# Mutating a nanobody against a helix-turn-helix protein

The target was a DNA-binding helix-turn-helix protein from Coriobacteriaceae: MEKKERRLRLGRNIKARRIEAGHSMRQFAAMVGTSHNYLWEIETGRVSVGFDILCVIADSLGVRVRDLVDF

The starting nanobody, numbered sequentially along its chain, was: QVQLQESGGGLVQPGGSLRLSCAASGRTYGIPVSSWFRQAPGKEREFVAVANRVVDETFYADSVQGRFTVSRDDAKNTVYLQMNSLKPEDTAVYYCAIIVKISADTRKIYWGQGTQVTVSS

Backbone model:
Amino acid sequence: MEKKERRLRLGRNIKARRIEAGHSMRQFAAMVGTSHNYLWEIETGRVSVGFDILCVIADSLGVRVRDLVDF
Amino acid sequence: QVQLQESGGGLVQPGGSLRLSCAASGRTYGIPVSSWFRQAPGKEREFVAVANRVVDETFYADSVQGRFTVSRDDAKNTVYLQMNSLKPEDTAVYYCAIIVKISADTRKIYWGQGTQVTVSS
Repeated sequence: MEKKERRLRLGRNIKARRIEAGHSMRQFAAMVGTSHNYLWEIETGRVSVGFDILCVIADSLGVRVRDLVDF
Repeated sequence: QVQLQESGGGLVQPGGSLRLSCAASGRTYGIPVSSWFRQAPGKEREFVAVANRVVDETFYADSVQGRFTVSRDDAKNTVYLQMNSLKPEDTAVYYCAIIVKISADTRKIYWGQGTQVTVSS
């Protein structure tokens, strides 16, 4: 799996879980302590998400990191 | 290193009020992001509220909007969740969480151990 495909899959998994939880991007960015734009870049696979931010994302969604990184 | 001490939970009748406290000790730099989550038996942990002082925004879950209020006391490094008009469906273990910035690119979330809130008729 190419790096681009991994980032896209992770981004889609994060977005799906955020939407399931009923969080807007603005609300979720505030919860995670990041910017709306950086969250958008993560969810669209445009950046390599940092591990610490990924851990905070998983915690904020009530899931494990391995539930998001399912590949 | 940050440690969180939760308190203020308990048993309350419907319509009653409780104030939860979450006291932070250690290097917190004034608690820039604080959150409350809750987990009822057999359910996933759900978001309740966040106060983000970096962007000066506060958000509440729809189910608690207008009934719950977050506040803080910077001198005590303590955040509060005021819960009014409590309902049986608010019954859960409540967790506070804070996010601290360790460096420009590093953040860490710290969790309290949880405090039980029971609303029973």

All structures and effects were computed rather than measured, by comparing predicted interfaces.

## CDR1 and CDR2 near target A30 and G33

The first trial combined V33L and N52D. Binder V33 in CDR1 grazed target A30, M31 and G33, while N52 in CDR2 rested on A30 and hydrogen-bonded to its backbone. The pair was expected to weaken binding greatly, and no reliable complex emerged. Leucine may have crowded the site, or aspartate, unable to donate a hydrogen bond, may have suited the backbone poorly.

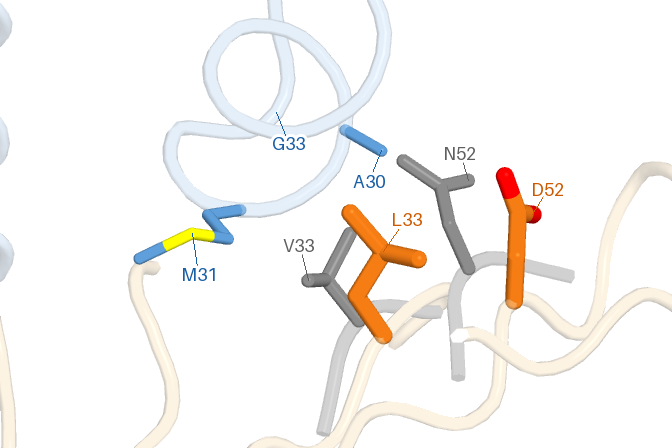
V33L and N52D on the earlier pose near target A30, M31 and G33, with old side chains gray, new ones orange and target residues blue. Dashes in these pictures mark polar contacts in a single prediction; some don't hold up in repeat predictions, and the text doesn't count them.

Trial 2 made P32I, at a CDR1 proline with no consistent target contact. Predicted affinity improved, and this variant became the current lead. Isoleucine only brushed target G33, which hardly explained the gain; removing proline may have let the loop settle differently.

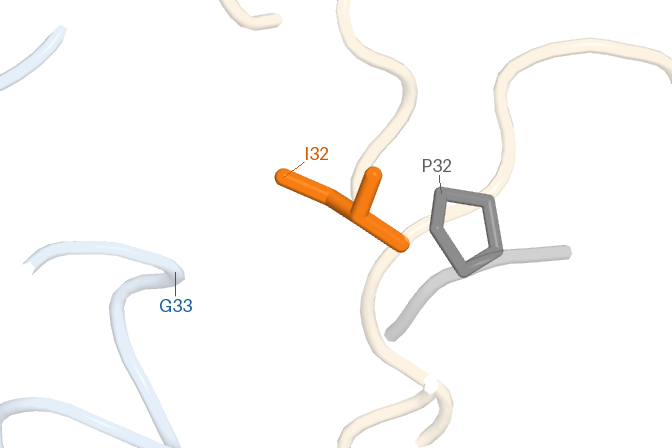
P32I near target G33.

## CDR3 and the hydrophobic patch

Trial 3 paired R107K and I109N in CDR3. R107 hydrogen-bonded to the backbone of target G33 and lay against I53, while I109 leaned on target D59. Against the current lead, the variant lost on predicted affinity. Lysine merely grazed G33, and asparagine skimmed V56 and D59, so both positions had probably loosened their hold.

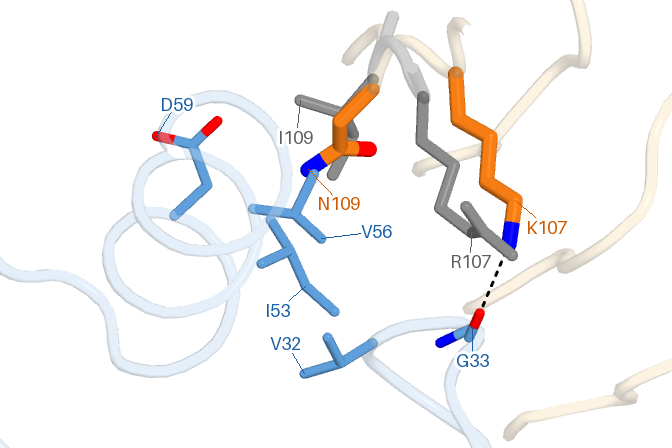
R107K and I109N near target G33, I53, V56 and D59.

Trial 4 made F59M and I99V. Binder F59 in CDR2 covered target R26, Q27 and A30, and I99 in CDR3 sat against V32 and V56. The variant was modelled as a much weaker binder. Methionine lost A30, and valine only just reached M31 and V56. Binder N52 gained a hydrogen bond to the backbone of target T34, but framework R45 lost its bond to target D59, and framework F47 left H23 and M31. The smaller side chains apparently let the whole binder shift.

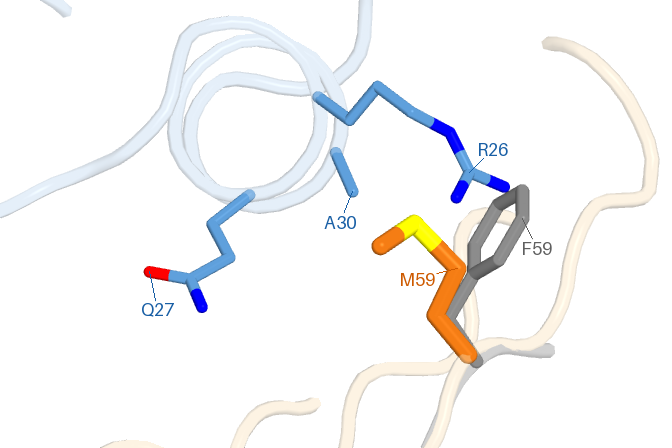
F59M near target R26, Q27 and A30, with the old binder laid onto the new pose.

Trial 5 tested V50I, at a CDR2 valine touching target M31, together with I99L at the V32 and V56 contact. In predicted binding, this was a large step backward, with no dependable placement of the binder. Both mutations preserved hydrophobicity, suggesting that exact shape mattered at one or both sites.

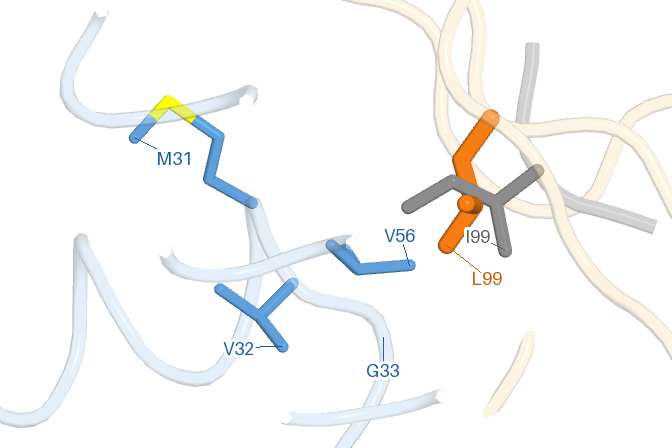
I99L near target M31, V32, G33 and V56.

Trial 6 combined R107K with I109A, again replacing the arginine at target G33 and I53 and the isoleucine at D59. These mutations were expected to weaken binding. Lysine found no lasting contact, alanine scarcely reached V56, and binder I99 came away from V56 too. The hydrophobic patch was probably left poorly covered.

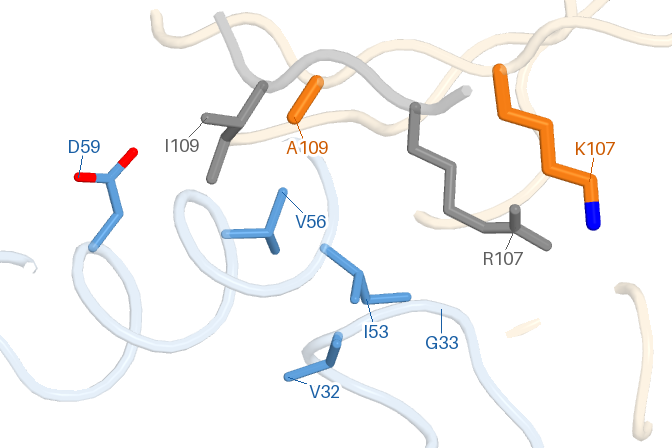
R107K and I109A near target G33, I53, V56 and D59.

Trial 7 replaced the same two residues through R107I and I109M. Computed affinity improved, and both mutations entered the current lead. I107 nestled against target D52, I53 and V56, and its backbone hydrogen-bonded to D52. M109 settled on V56. Nonpolar side chains plausibly suited the I53 and V56 surface, though this trial could not divide the credit.

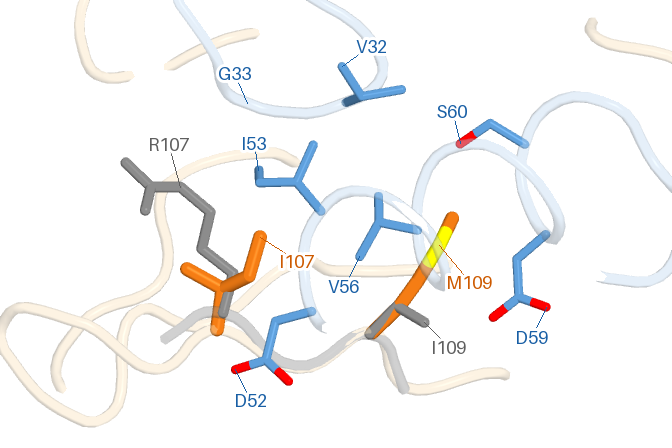
R107I and I109M near target D52, I53, V56 and D59.

## The A30 and D52 edges

Trial 8 paired N52A, removing the side chain hydrogen-bonded to target A30, with I107T at the D52, I53 and V56 contact. The variant roughly tied the current lead on predicted affinity and was not carried forward. Alanine still touched A30, now joined by binder V50, while threonine kept the backbone bond to D52 but lost the packing. Neither the asparagine's bond nor the isoleucine's full surface seemed indispensable, although opposing effects could have cancelled.

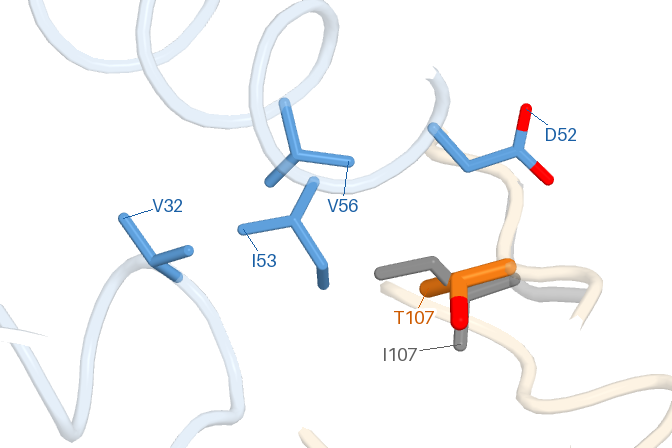
I107T near target V32, D52, I53 and V56.

Trial 9 made N52M at the target A30 contact and M109F at the V56 contact. The variant was predicted to be a far weaker binder, and its docking was uncertain. A longer side chain at 52 or a rigid ring at 109 may not have fitted.

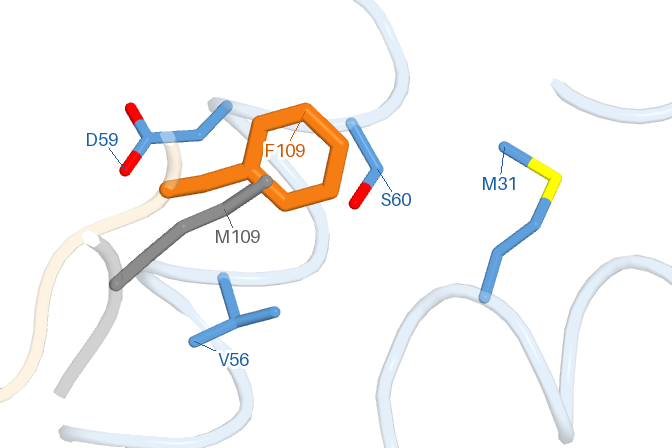
M109F near target M31, V56, D59 and S60.

Trial 10 combined V55I in CDR2, where valine had no regular target contact, with T106K in CDR3, where threonine grazed target D52. In modelled binding, this was an improvement, and it became the current lead. I55 brushed A30, K106 still only grazed D52, and framework F37 lost its contact with target M31. Lysine near aspartate might have offered electrostatic attraction, but no salt bridge appeared, and the contacts left the gain largely unexplained.

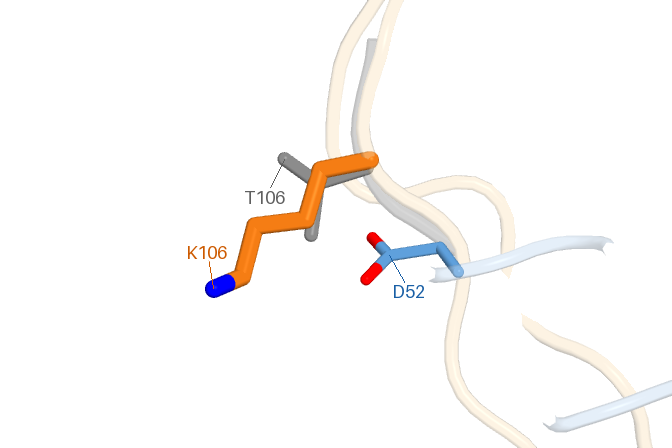
T106K near target D52.

Trial 11 made I107K alone, replacing the isoleucine against target D52, I53 and V56. It was expected to weaken binding. The backbone bond to D52 survived and binder F37 regained M31, but the packing at 107 vanished. Since threonine had lost that packing in a variant that tied, lysine's charge or flexibility probably added a cost.

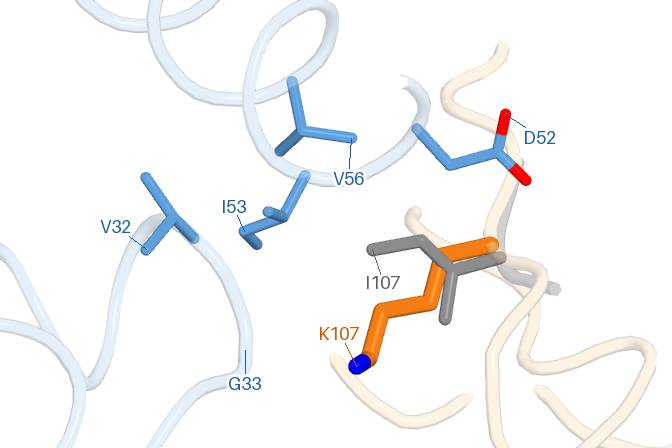
I107K near target D52, I53 and V56.

Trial 12 tested I107R, returning that same isoleucine to the starting residue. Predicted affinity declined. Arginine recovered its bond to the backbone of target G33 and its contact with I53, but gave up D52 and V56. This isolated a preference for isoleucine, perhaps because a compact, branched side chain seated the loop better.

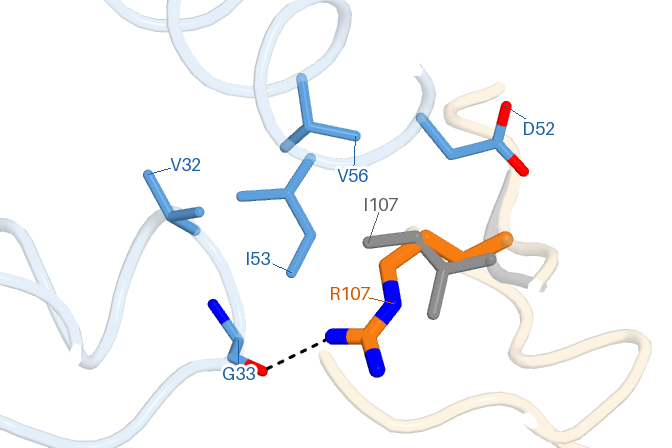
I107R near target G33, D52, I53 and V56.

## Around target M31 and V56

Trial 13 paired V33Y with K106N. Binder V33 lightly touched target A30, M31 and G33, and K106 grazed D52. The variant lost heavily to the current lead on predicted affinity. Tyrosine pressed on A30 and G33, while asparagine still grazed D52. Binder N52 lost A30 entirely, V50 moved from M31 to A30, F37 gained M31, and F47 gained Q27. The ring may have displaced CDR2, though the lost charge at 106 could also have mattered.

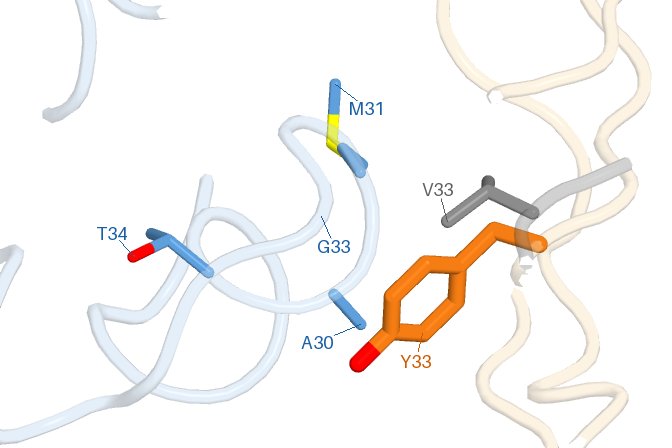
V33Y near target A30, M31, G33 and T34.

Trial 14 made I99W and I107Y, replacing the isoleucines on target V32 and V56 and on D52, I53 and V56, respectively. The variant was computed to be a much weaker binder, with no trustworthy bound arrangement. Two large rings beside V56 probably exceeded the available room.

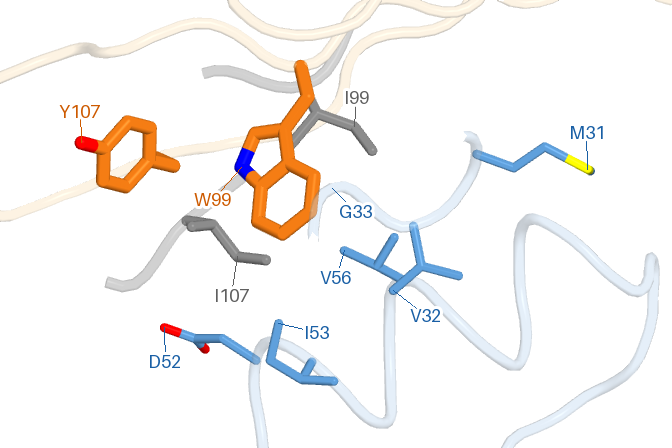
I99W and I107Y near target V32, D52, I53 and V56.

Trial 15 combined V33R and N52H, at the valine skimming target A30, M31 and G33 and the asparagine bonded to A30. For predicted binding, this was a major setback, and no convincing complex formed. As in earlier enlargements at these positions, crowding near A30 was a plausible cause.

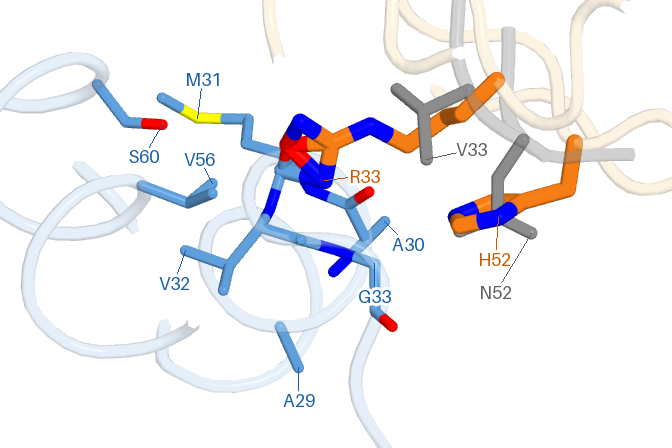
V33R and N52H near target A30, M31 and G33.

Trial 16 paired V50L, at the target M31 contact, with M109D, at the V56 contact. The mutations were expected to weaken binding sharply, and the binder's position was unresolved. Leucine may have overfilled its site, while aspartate would have brought negative charge beside nonpolar V56 and acidic D59.

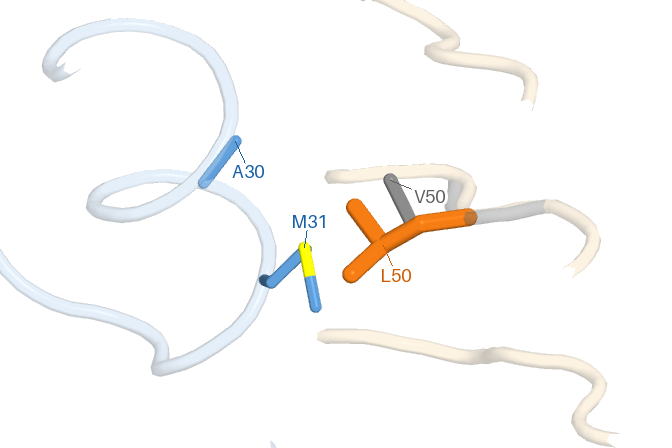
V50L on the earlier pose near target A30 and M31.

Trial 17 made F59N, removing the ring across target R26, Q27 and A30, and M109H, replacing the methionine on V56. Predicted affinity fell steeply, again without a reliable complex. Both mutations swapped hydrophobic surface for polar groups, probably sacrificing useful packing.

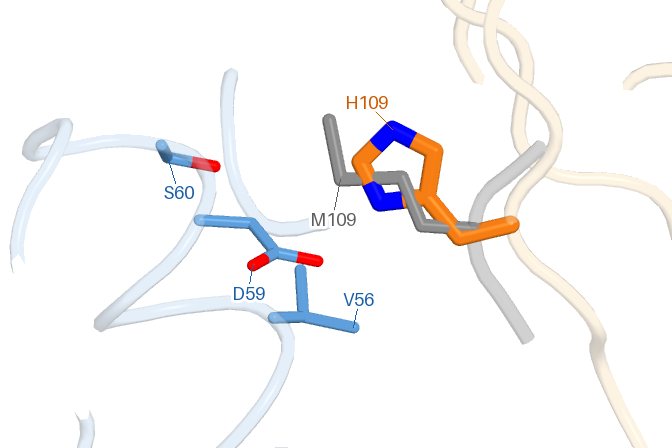
M109H on the earlier pose near target V56, D59 and S60.

## What the target favored

The best design came from trial 10 and carried P32I, V55I, T106K, R107I and I109M. It had a confidently modelled interface and was predicted to bind far better than the start: QVQLQESGGGLVQPGGSLRLSCAASGRTYGIIVSSWFRQAPGKEREFVAVANRVIDETFYADSVQGRFTVSRDDAKNTVYLQMNSLKPEDTAVYYCAIIVKISADKIKMYWGQGTQVTVSS

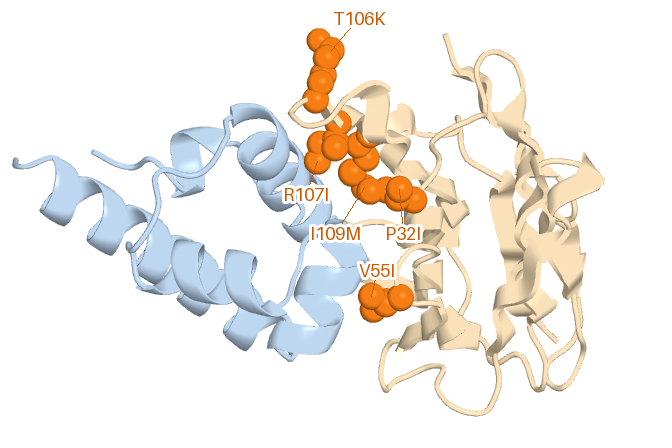
The final complex, with the target pale blue, the binder pale orange and side chains that differ from the start as orange spheres.

The predictions favored moderately sized nonpolar residues in CDR3: I99 on target V32 and V56, I107 on D52, I53 and V56, and M109 on V56. In CDR2, they favored keeping V50 on target M31, the F59 ring across R26, Q27 and A30, and a small residue such as asparagine or alanine at 52. Isoleucine at binder position 32 helped, as did I55 and K106 together, despite little direct contact.

Other final contacts were never tested by mutation. Binder E57 formed a salt bridge with target R26, R45 and Y60 made backbone-mediated hydrogen bonds with target D59 and Q27, F47 covered target H23 and M31, and F37 rested on S60.

The predictions argued against lysine or arginine at binder position 107. They also disfavored larger residues at 33, 50 and 52, replacements for F59 or I99, and polar, aromatic or very small residues at 109, although those warnings all came from paired mutations.